Designing a minibinder for an archaeal NusB/RsmB/TIM44 domain protein

This site asks a binder to cover two kinds of surface at once: helices that display aromatic and aliphatic side chains, and flanking loops that offer charges and backbone hydrogen-bonding groups. The target is an archaeal NusB/RsmB/TIM44 domain-containing protein, possibly just one domain of it, and the binder is a 78-residue helical miniprotein. All structures and binding verdicts here are computed, with no experiment behind them.

Target sequence: MNDEDLVRILTNAGLAQFGDSLLNFAYSIALTETTGRPRGTKVQDKILADAAARAGLRKRLPRRVGRGDVANSLEALLGHVWLQKMITLEEIVSCLRLESPDHSKNFSILAEVALSKLRKQS

Starting binder: DEELEEEVEKLEEEAEELRRRAEEGEDPEEVIREIRKLMRRIMKKVEEISDSKNIEKVTRLFSIHNRLLKILEKLLQQ

Computed backbone of the complex, before any changes:
């Protein structure tokens, strides 16, 4: 996959909207499994934006994007790879169940896994 | 896809019935067990239909799962 195609994915609003739903779904599952108690929660844009930056997604985006756009890029990435069957729900949840209290780190690892899947798909 | 729509509708109906049983205080231990079972069925179905043509149905399954999770959270809050 070339850089132009990746940018198209990372800036796709429809994919980001779907990915938001997917990630909230997977994150709630991971928290519930980790704590043993049901935890329905929405992932904060700050966490996702930091994770996207750690995974190098911000460097792939247009220069005048805000924090919300950076967070959206991670959501769009995960929405894309999941819809293309490149990553499973179990893989997503597993990344988010990691013992690290730094949730941004867990999401950055997930983003790196997704990027790896795209490179192998070429 | 009529078959898949029927499956999603059935899951929605099952979730609504469990919501009603929970709200009415029916055997809470059994309701908790049935909610967990239904949530696992939904997670399995989401993975089975993970495809761009099914985005609408997948999104509905996410919604059903979230509703069940909130009911479960309330029942286990003791």
């Amino acid at each position: 996959m070339n850089d132009e195609d990746l940018v198209r994915i990372l800036t796709n609003a429809g994919l980001a909207q779907f990915g938001d739903s997917l990630l909230n779904f997977a994150y709630s599952i991971a928290l519930t499994e980790t704590t043993g108690r049901p935890r329905g929660t929405k992932v904060q844009d700050k966490i996702l934006a930091d994770a996207a930056a750690r995974a190098g997604l911000r460097k792939r985006l247009p220069r005048r994007v805000g924090r919300g756009d950076v967070a959206n890029s991670l959501e769009a990435l995960l929405g894309h790879v999941w819809l293309q069957k490149m990553i499973t729900l179990e893989e997503i949840v597993s990344c988010l169940r990691l013992e690290s209290p730094d949730h941004s780190k867990n999401f950055s690892i997930l983003a790196e896994v997704a990027l790896s899947k795209l490179r192998k798909q070429s | 896809d009529e078959e898949l729509e029927e499956e999603v509708e059935k899951l929605e109906e099952e979730a609504e019935e469990l919501r009603r049983r929970a709200e009415e205080g029916e055997d809470p231990e059994e309701v908790i067990r049935e909610i967990r079972k239904l949530m696992r069925r939904i997670m399995k179905k989401v993975e089975e239909i993970s495809d761009s043509k099914n985005i609408e149905k997948v999104t509905r399954l996410f919604s059903i799962h979230n509703r069940l999770l909130k009911i479960l959270e309330k029942l286990l809050q003791q």

The binder meets the target with its second and third helices. Each design is built on and compared with the template, meaning the best binder so far, which is initially the starting sequence. Mutations always refer to the binder.

1. S50E and I55V. Binder S50 rests against target W82 and hydrogen bonds to K85, while I55 contacts target F18 and L83. In the prediction, the pair hurts binding, so the template stays. V55 keeps both partners and binder K70 picks up target G40, but E50 only grazes K85. The glutamate may be poorly placed in this setting, though the smaller valine could also contribute.

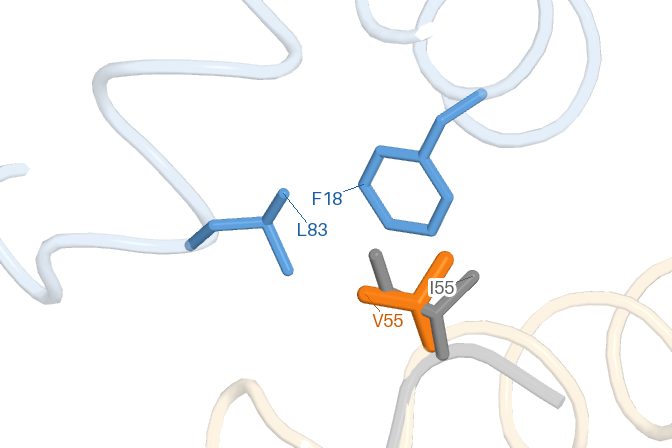
I55V beside target F18 and L83, with the old side chain in gray, the new one in orange and target residues in blue. These views use one predicted model apiece and draw its polar contacts as dashes; only those that persist from model to model count as bonds in the text.

2. F62Y. Binder F62 sits among target F18, S21, L22 and F25. Predicted binding after this mutation is much weaker, and it is dropped. The model no longer places the binder reliably, so there are no new contacts to read. Tyrosine adds only a hydroxyl, which suggests that this greasy patch has little room or tolerance for a polar group.

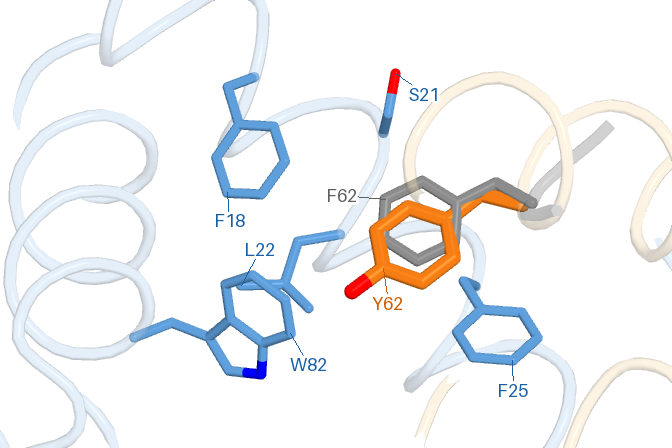
F62Y with target F18, S21, L22, F25 and W82.

3. M43F, S50L and F62Y. Binder M43 touches target I29, S50 engages W82 and K85, and F62 lies in the patch around F18 and F25. The combination makes modelled binding far weaker, again without a trustworthy pose, and is discarded. F62Y does this by itself, so we learn only that the other two mutations fail to rescue it.

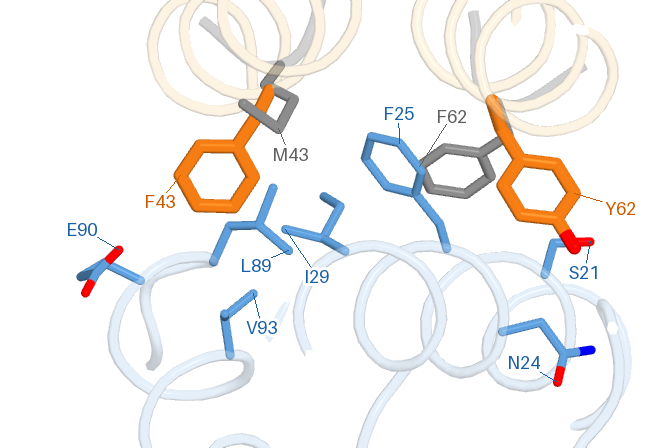
F62Y and M43F with target residues including S21, F25, I29 and L89.

4. E47Y and F62Q. Binder E47 lies against target T88 and hydrogen bonds to the L89 backbone, and F62 covers F18, S21, L22 and F25. Taken together, these appear to strongly disfavor predicted binding, and neither is kept. The binding mode becomes uncertain. Trading an aromatic ring for an amide on a hydrophobic surface is the likely cause, but E47Y is not tested separately.

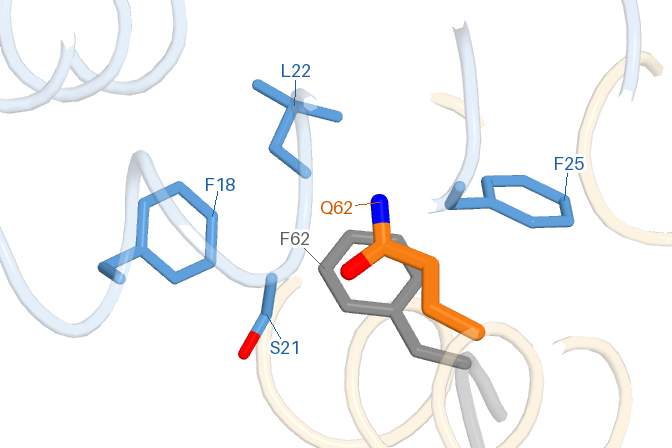
F62Q with target F18, S21, L22 and F25.

5. E48R and L72I. Binder E48 just brushes target K85, and L72 leans on target P38. When evaluated, the pair hurts computed binding, leaving the template unchanged. R48 finds no lasting partner and I72 still touches P38, so the contacts explain little. A positive charge near K85 or a beta-branched side chain within the helix could each carry a cost.

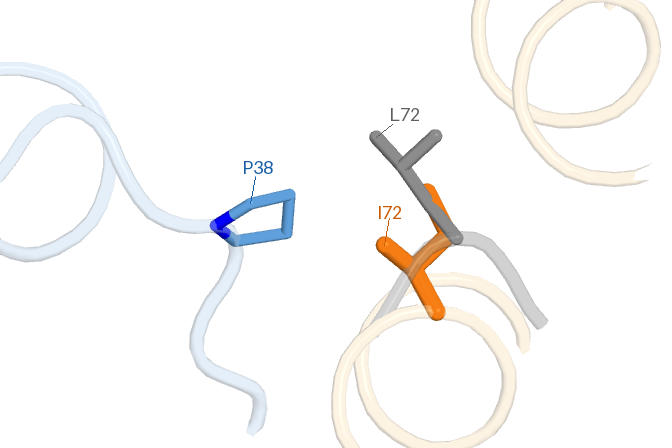
L72I next to target P38.

6. D51Q. Binder D51, in the loop between the two contact helices, only skims target L83 and K85. Expected binding after the mutation is about the same, and the template keeps its aspartate. Q51 settles against K85, but extra contact at this edge apparently adds little.

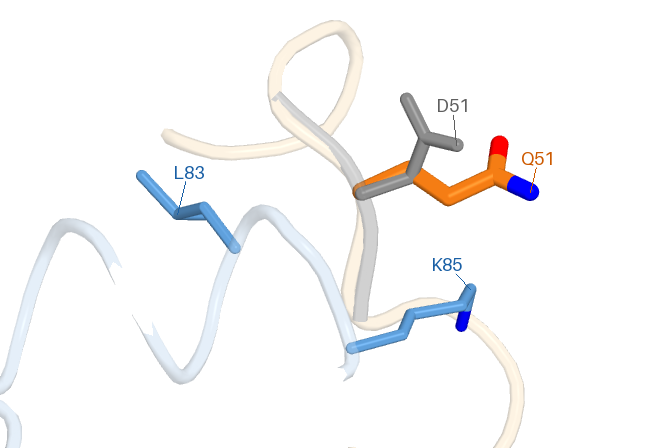
D51Q with target L83 and K85.

7. S50K. The binder's serine touches target W82 and hydrogen bonds to K85. The mutation makes predicted binding essentially no different and is not carried forward. K50 keeps W82 but loses the K85 bonds, and binder V46 loses target F25. Meanwhile binder N66 gains hydrogen bonds to target S28 and the T41 backbone, and L69 reaches S28. Gains and losses may cancel, and the serine's bonds look dispensable.

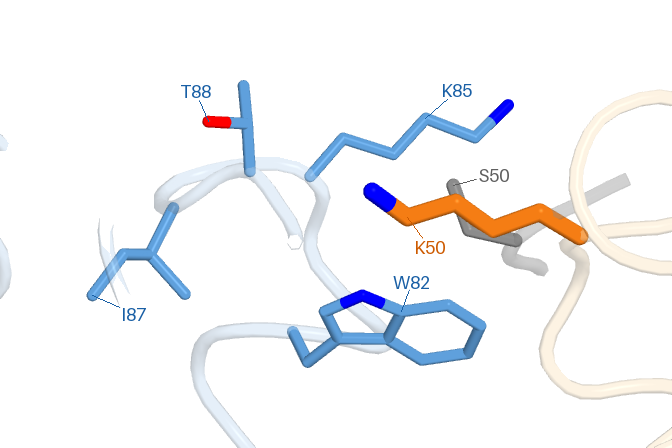
S50K with target W82, K85, I87 and T88.

8. S50E, K53P and I55V. Binder S50 contacts target W82 and K85, the loop residue K53 has no stable partner, and I55 touches F18 and L83. As a set, these appear to favor modelled binding, and this design becomes the template. P53 lies against target W82 and L83, and V55 keeps its partners. E50 now contacts W82 and T88 and hydrogen bonds to W82 and the L89 backbone. Binder E47 gives up its own L89 bond and ends up near the like-charged target E90, while the backbone of binder D51 bonds to K85. K53P is the only difference from design 1, so it accounts for the reversal in this background. Proline probably stiffens the loop and helps position E50, besides offering a nonpolar ring to the tryptophan.

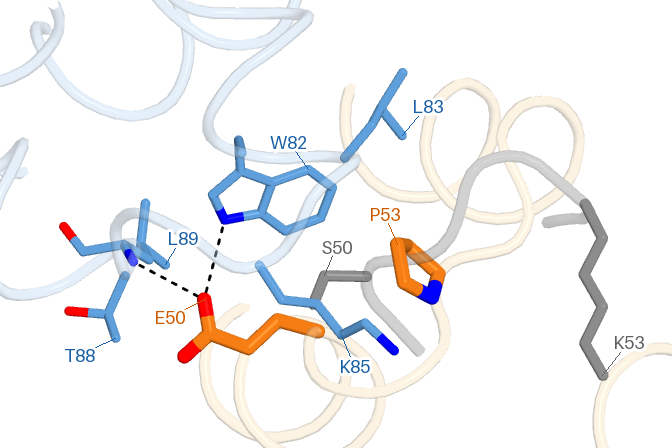
S50E and K53P with target W82, L83, K85, T88 and L89.

9. L69A. Binder L69 presses on the target loop at P38, R39 and G40. In the calculation this mutation helps binding, and it joins the template. A69 touches only P38, but its neighbors engage: binder R36 hydrogen bonds to the target G36 backbone, K70 meets G40, and the L76 backbone bonds to R37. Binder L76 loses P38, and P53 loses L83. The leucine may have been propping the helix away from the loop, in which case less bulk allows a better fit.

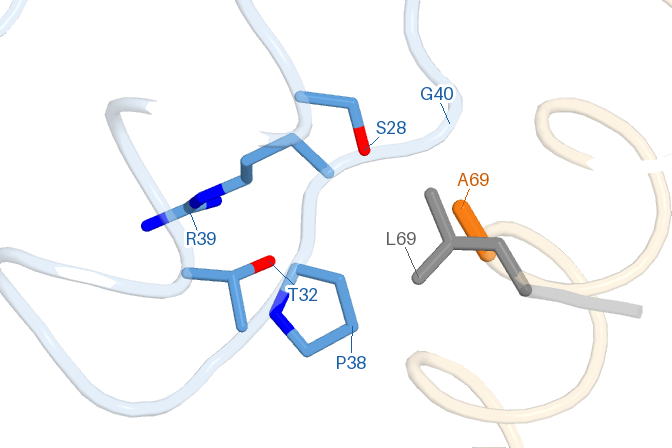
L69A with target S28, T32, P38, R39 and G40.

10. M43I and L72A. Binder M43 contacts target I29, and L72 contacts P38. Predicted binding after both mutations is stronger, making this the new template. I43 reaches target F25 as well as I29, and A72 still touches P38. Binder R36 and M39 also close on P38, and N66 gains a hydrogen bond to the target N24 backbone, though L76 loses its bond to R37. Better hydrophobic packing and more room for the loop are both plausible, and the credit cannot be divided.

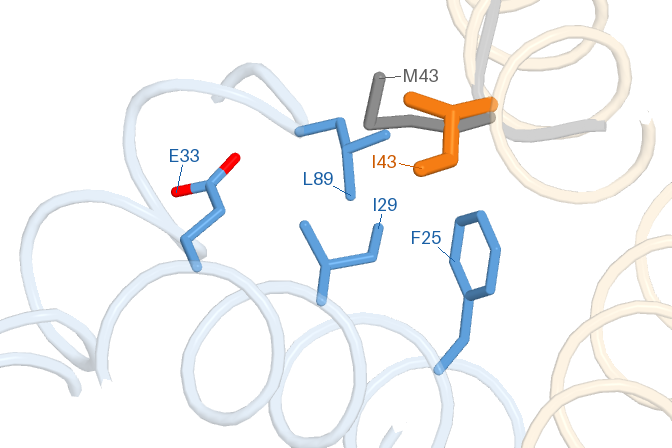
M43I with target F25, I29, E33 and L89.

11. R36M and L76V. Binder R36 hydrogen bonds to the target G36 backbone and touches P38, while L76 rests on target R37. The pair makes computed binding hardly any different, so the template stands. M36 and V76 both contact P38, but the hydrogen bond goes, as do binder M39's contact with P38 and A69's with target R39. This rim seems to accept more than one arrangement.

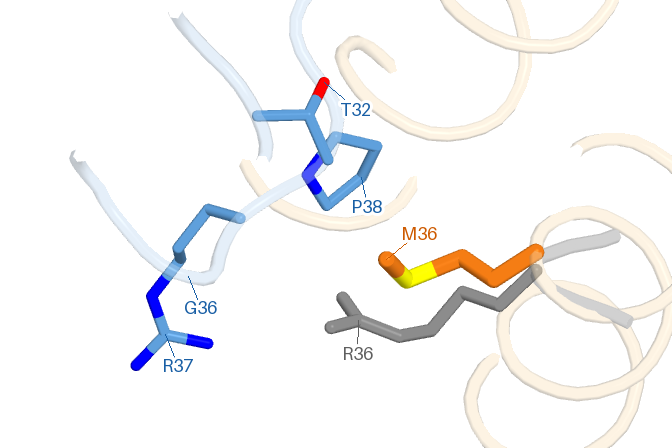
R36M with target T32, G36, R37 and P38.

12. R36M and N66Q. Binder R36 engages target G36 and P38, and N66 hydrogen bonds to target S28 and the N24 backbone. Together these appear to be binding-neutral in the model, and neither is adopted. M36 keeps P38 and Q66 keeps the S28 bond. Both bonds to the target backbone disappear at no evident cost, perhaps because water competes for such groups anyway.

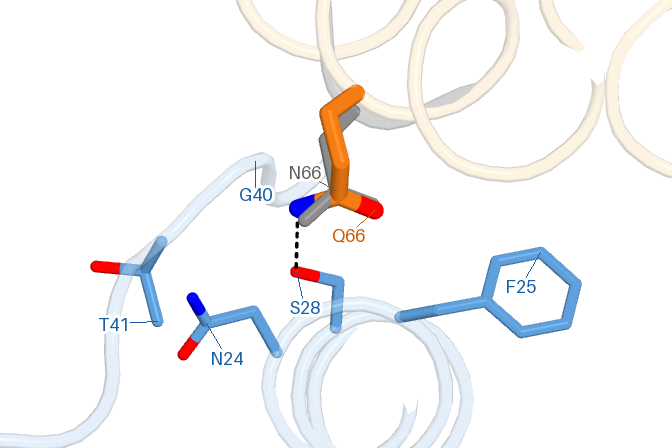
N66Q with target N24, F25, S28, G40 and T41.

13. M39L, V58L and N66S. Binder M39 touches target P38, V58 sits against F18 and W82, and N66 bonds to N24 and S28. The trio is predicted to hurt binding and is set aside. L39 hardly reaches P38, and S66 makes neither hydrogen bond. L58 keeps both aromatic partners, but binder P53 shifts from target W82 to L83, and A69 loses target R39. Serine may be too short, or leucine at 58 may crowd the tryptophan.

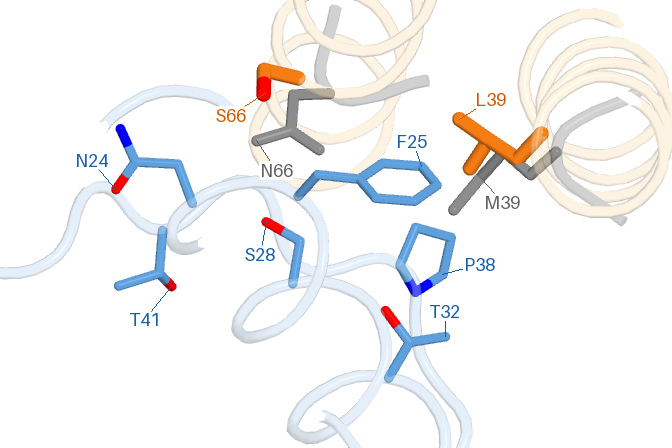
N66S and M39L with target residues including N24, S28, T32 and P38.

14. D51Y and E73L. The backbone of binder D51 hydrogen bonds to target K85. Binder E73 lies along target R39, forms a salt bridge with it and bonds to the G40 backbone. Modelled binding after these mutations is weaker, so the template remains. Y51 contacts target Q84 and K85 and hydrogen bonds to Q84, but L73 only skims the R39 loop, and binder E50 loses its bond to W82. Losing the charge pair is a likely cost, although the rearrangement around Y51 may matter too.

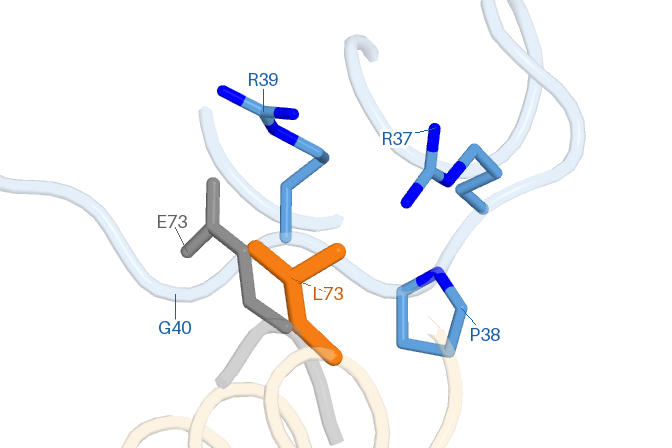
E73L with target R37, P38, R39 and G40.

15. M39L. Binder M39 rests on target P38. Alone, the mutation makes expected binding much the same, and it is not kept. L39 barely meets P38 and binder A69 loses target R39, so both contacts seem minor. This points to V58L, N66S or the combination as the source of the loss in design 13.

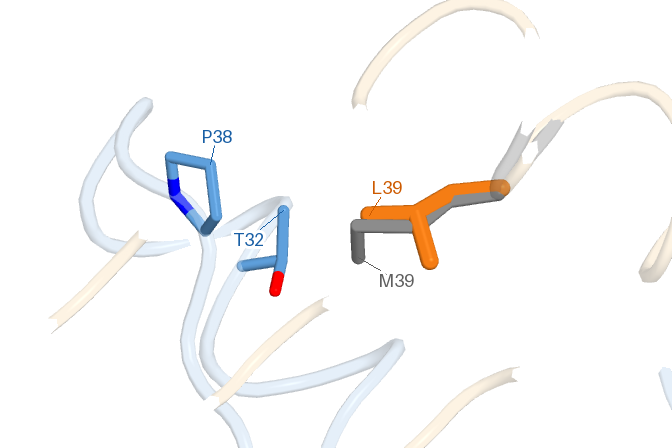
M39L with target T32 and P38.

16. V46N, E47D and E73S. Binder V46 contacts target F25 and W82, E47 sits near target E90, and E73 pairs with R39 and bonds to G40. Jointly, these appear to disfavor predicted binding heavily, and the template is retained. N46 keeps F25 but loses W82, D47 has no steady partner, S73 only brushes the loop, and binder E50 loses target T88. A polar amide in the aromatic patch and a missing salt bridge could both be costly, but their shares are unknown.

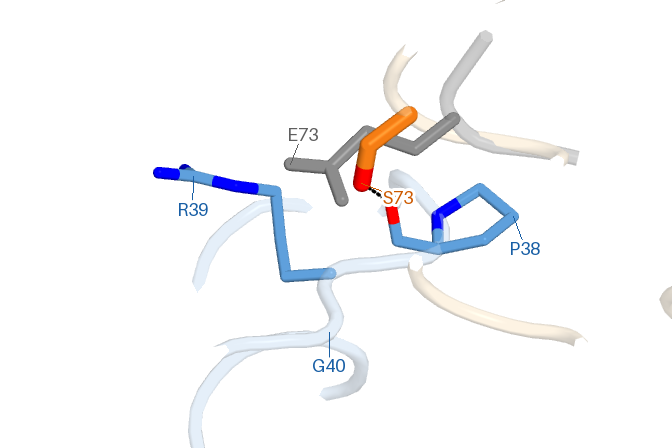
E73S with target P38, R39 and G40.

The best binder overall is design 10, which carries M43I, S50E, K53P, I55V, L69A and L72A. It has a confidently modelled interface and is predicted to bind far better than the starting sequence.

Final binder: DEELEEEVEKLEEEAEELRRRAEEGEDPEEVIREIRKLMRRIIKKVEEIEDSPNVEKVTRLFSIHNRLAKIAEKLLQQ

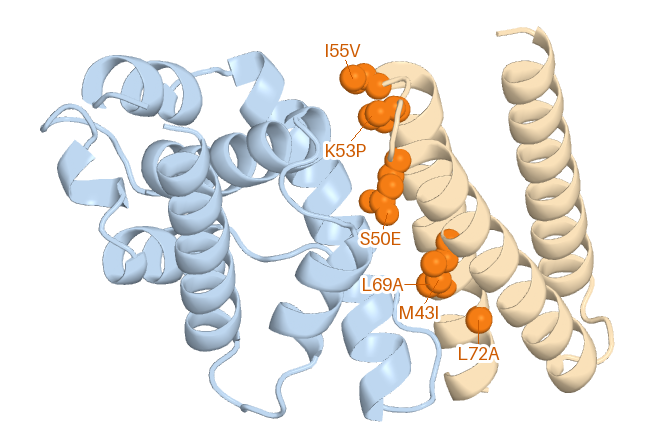
The final complex, with the target in pale blue, the binder in pale orange and side chains that differ from the start as orange spheres.

The predictions favor a nonpolar center, with phenylalanine at binder position 62 and compact aliphatic residues at 43, 46, 55 and 58, together covering target F18, L22, F25, I29, W82 and L83. Next to target W82, they favor proline at binder 53 accompanying a glutamate at 50 that reaches W82 and the L89 backbone. Against the target's P38 to G40 loop, they favor alanine at binder 69, probably a small residue at 72, and glutamate at 73 to pair with target R39. An amide at binder 66 suits target S28, while binder positions 36, 39 and 76 tolerate the substitutions tried.

The clearest thing to avoid is added polarity at binder 62, where even a hydroxyl is predicted to be very costly. Leucine at 69 is also disfavored. A polar residue at 46, extra bulk at 58 and loss of the acid at 73 are suspect as well, though each appears only alongside other mutations.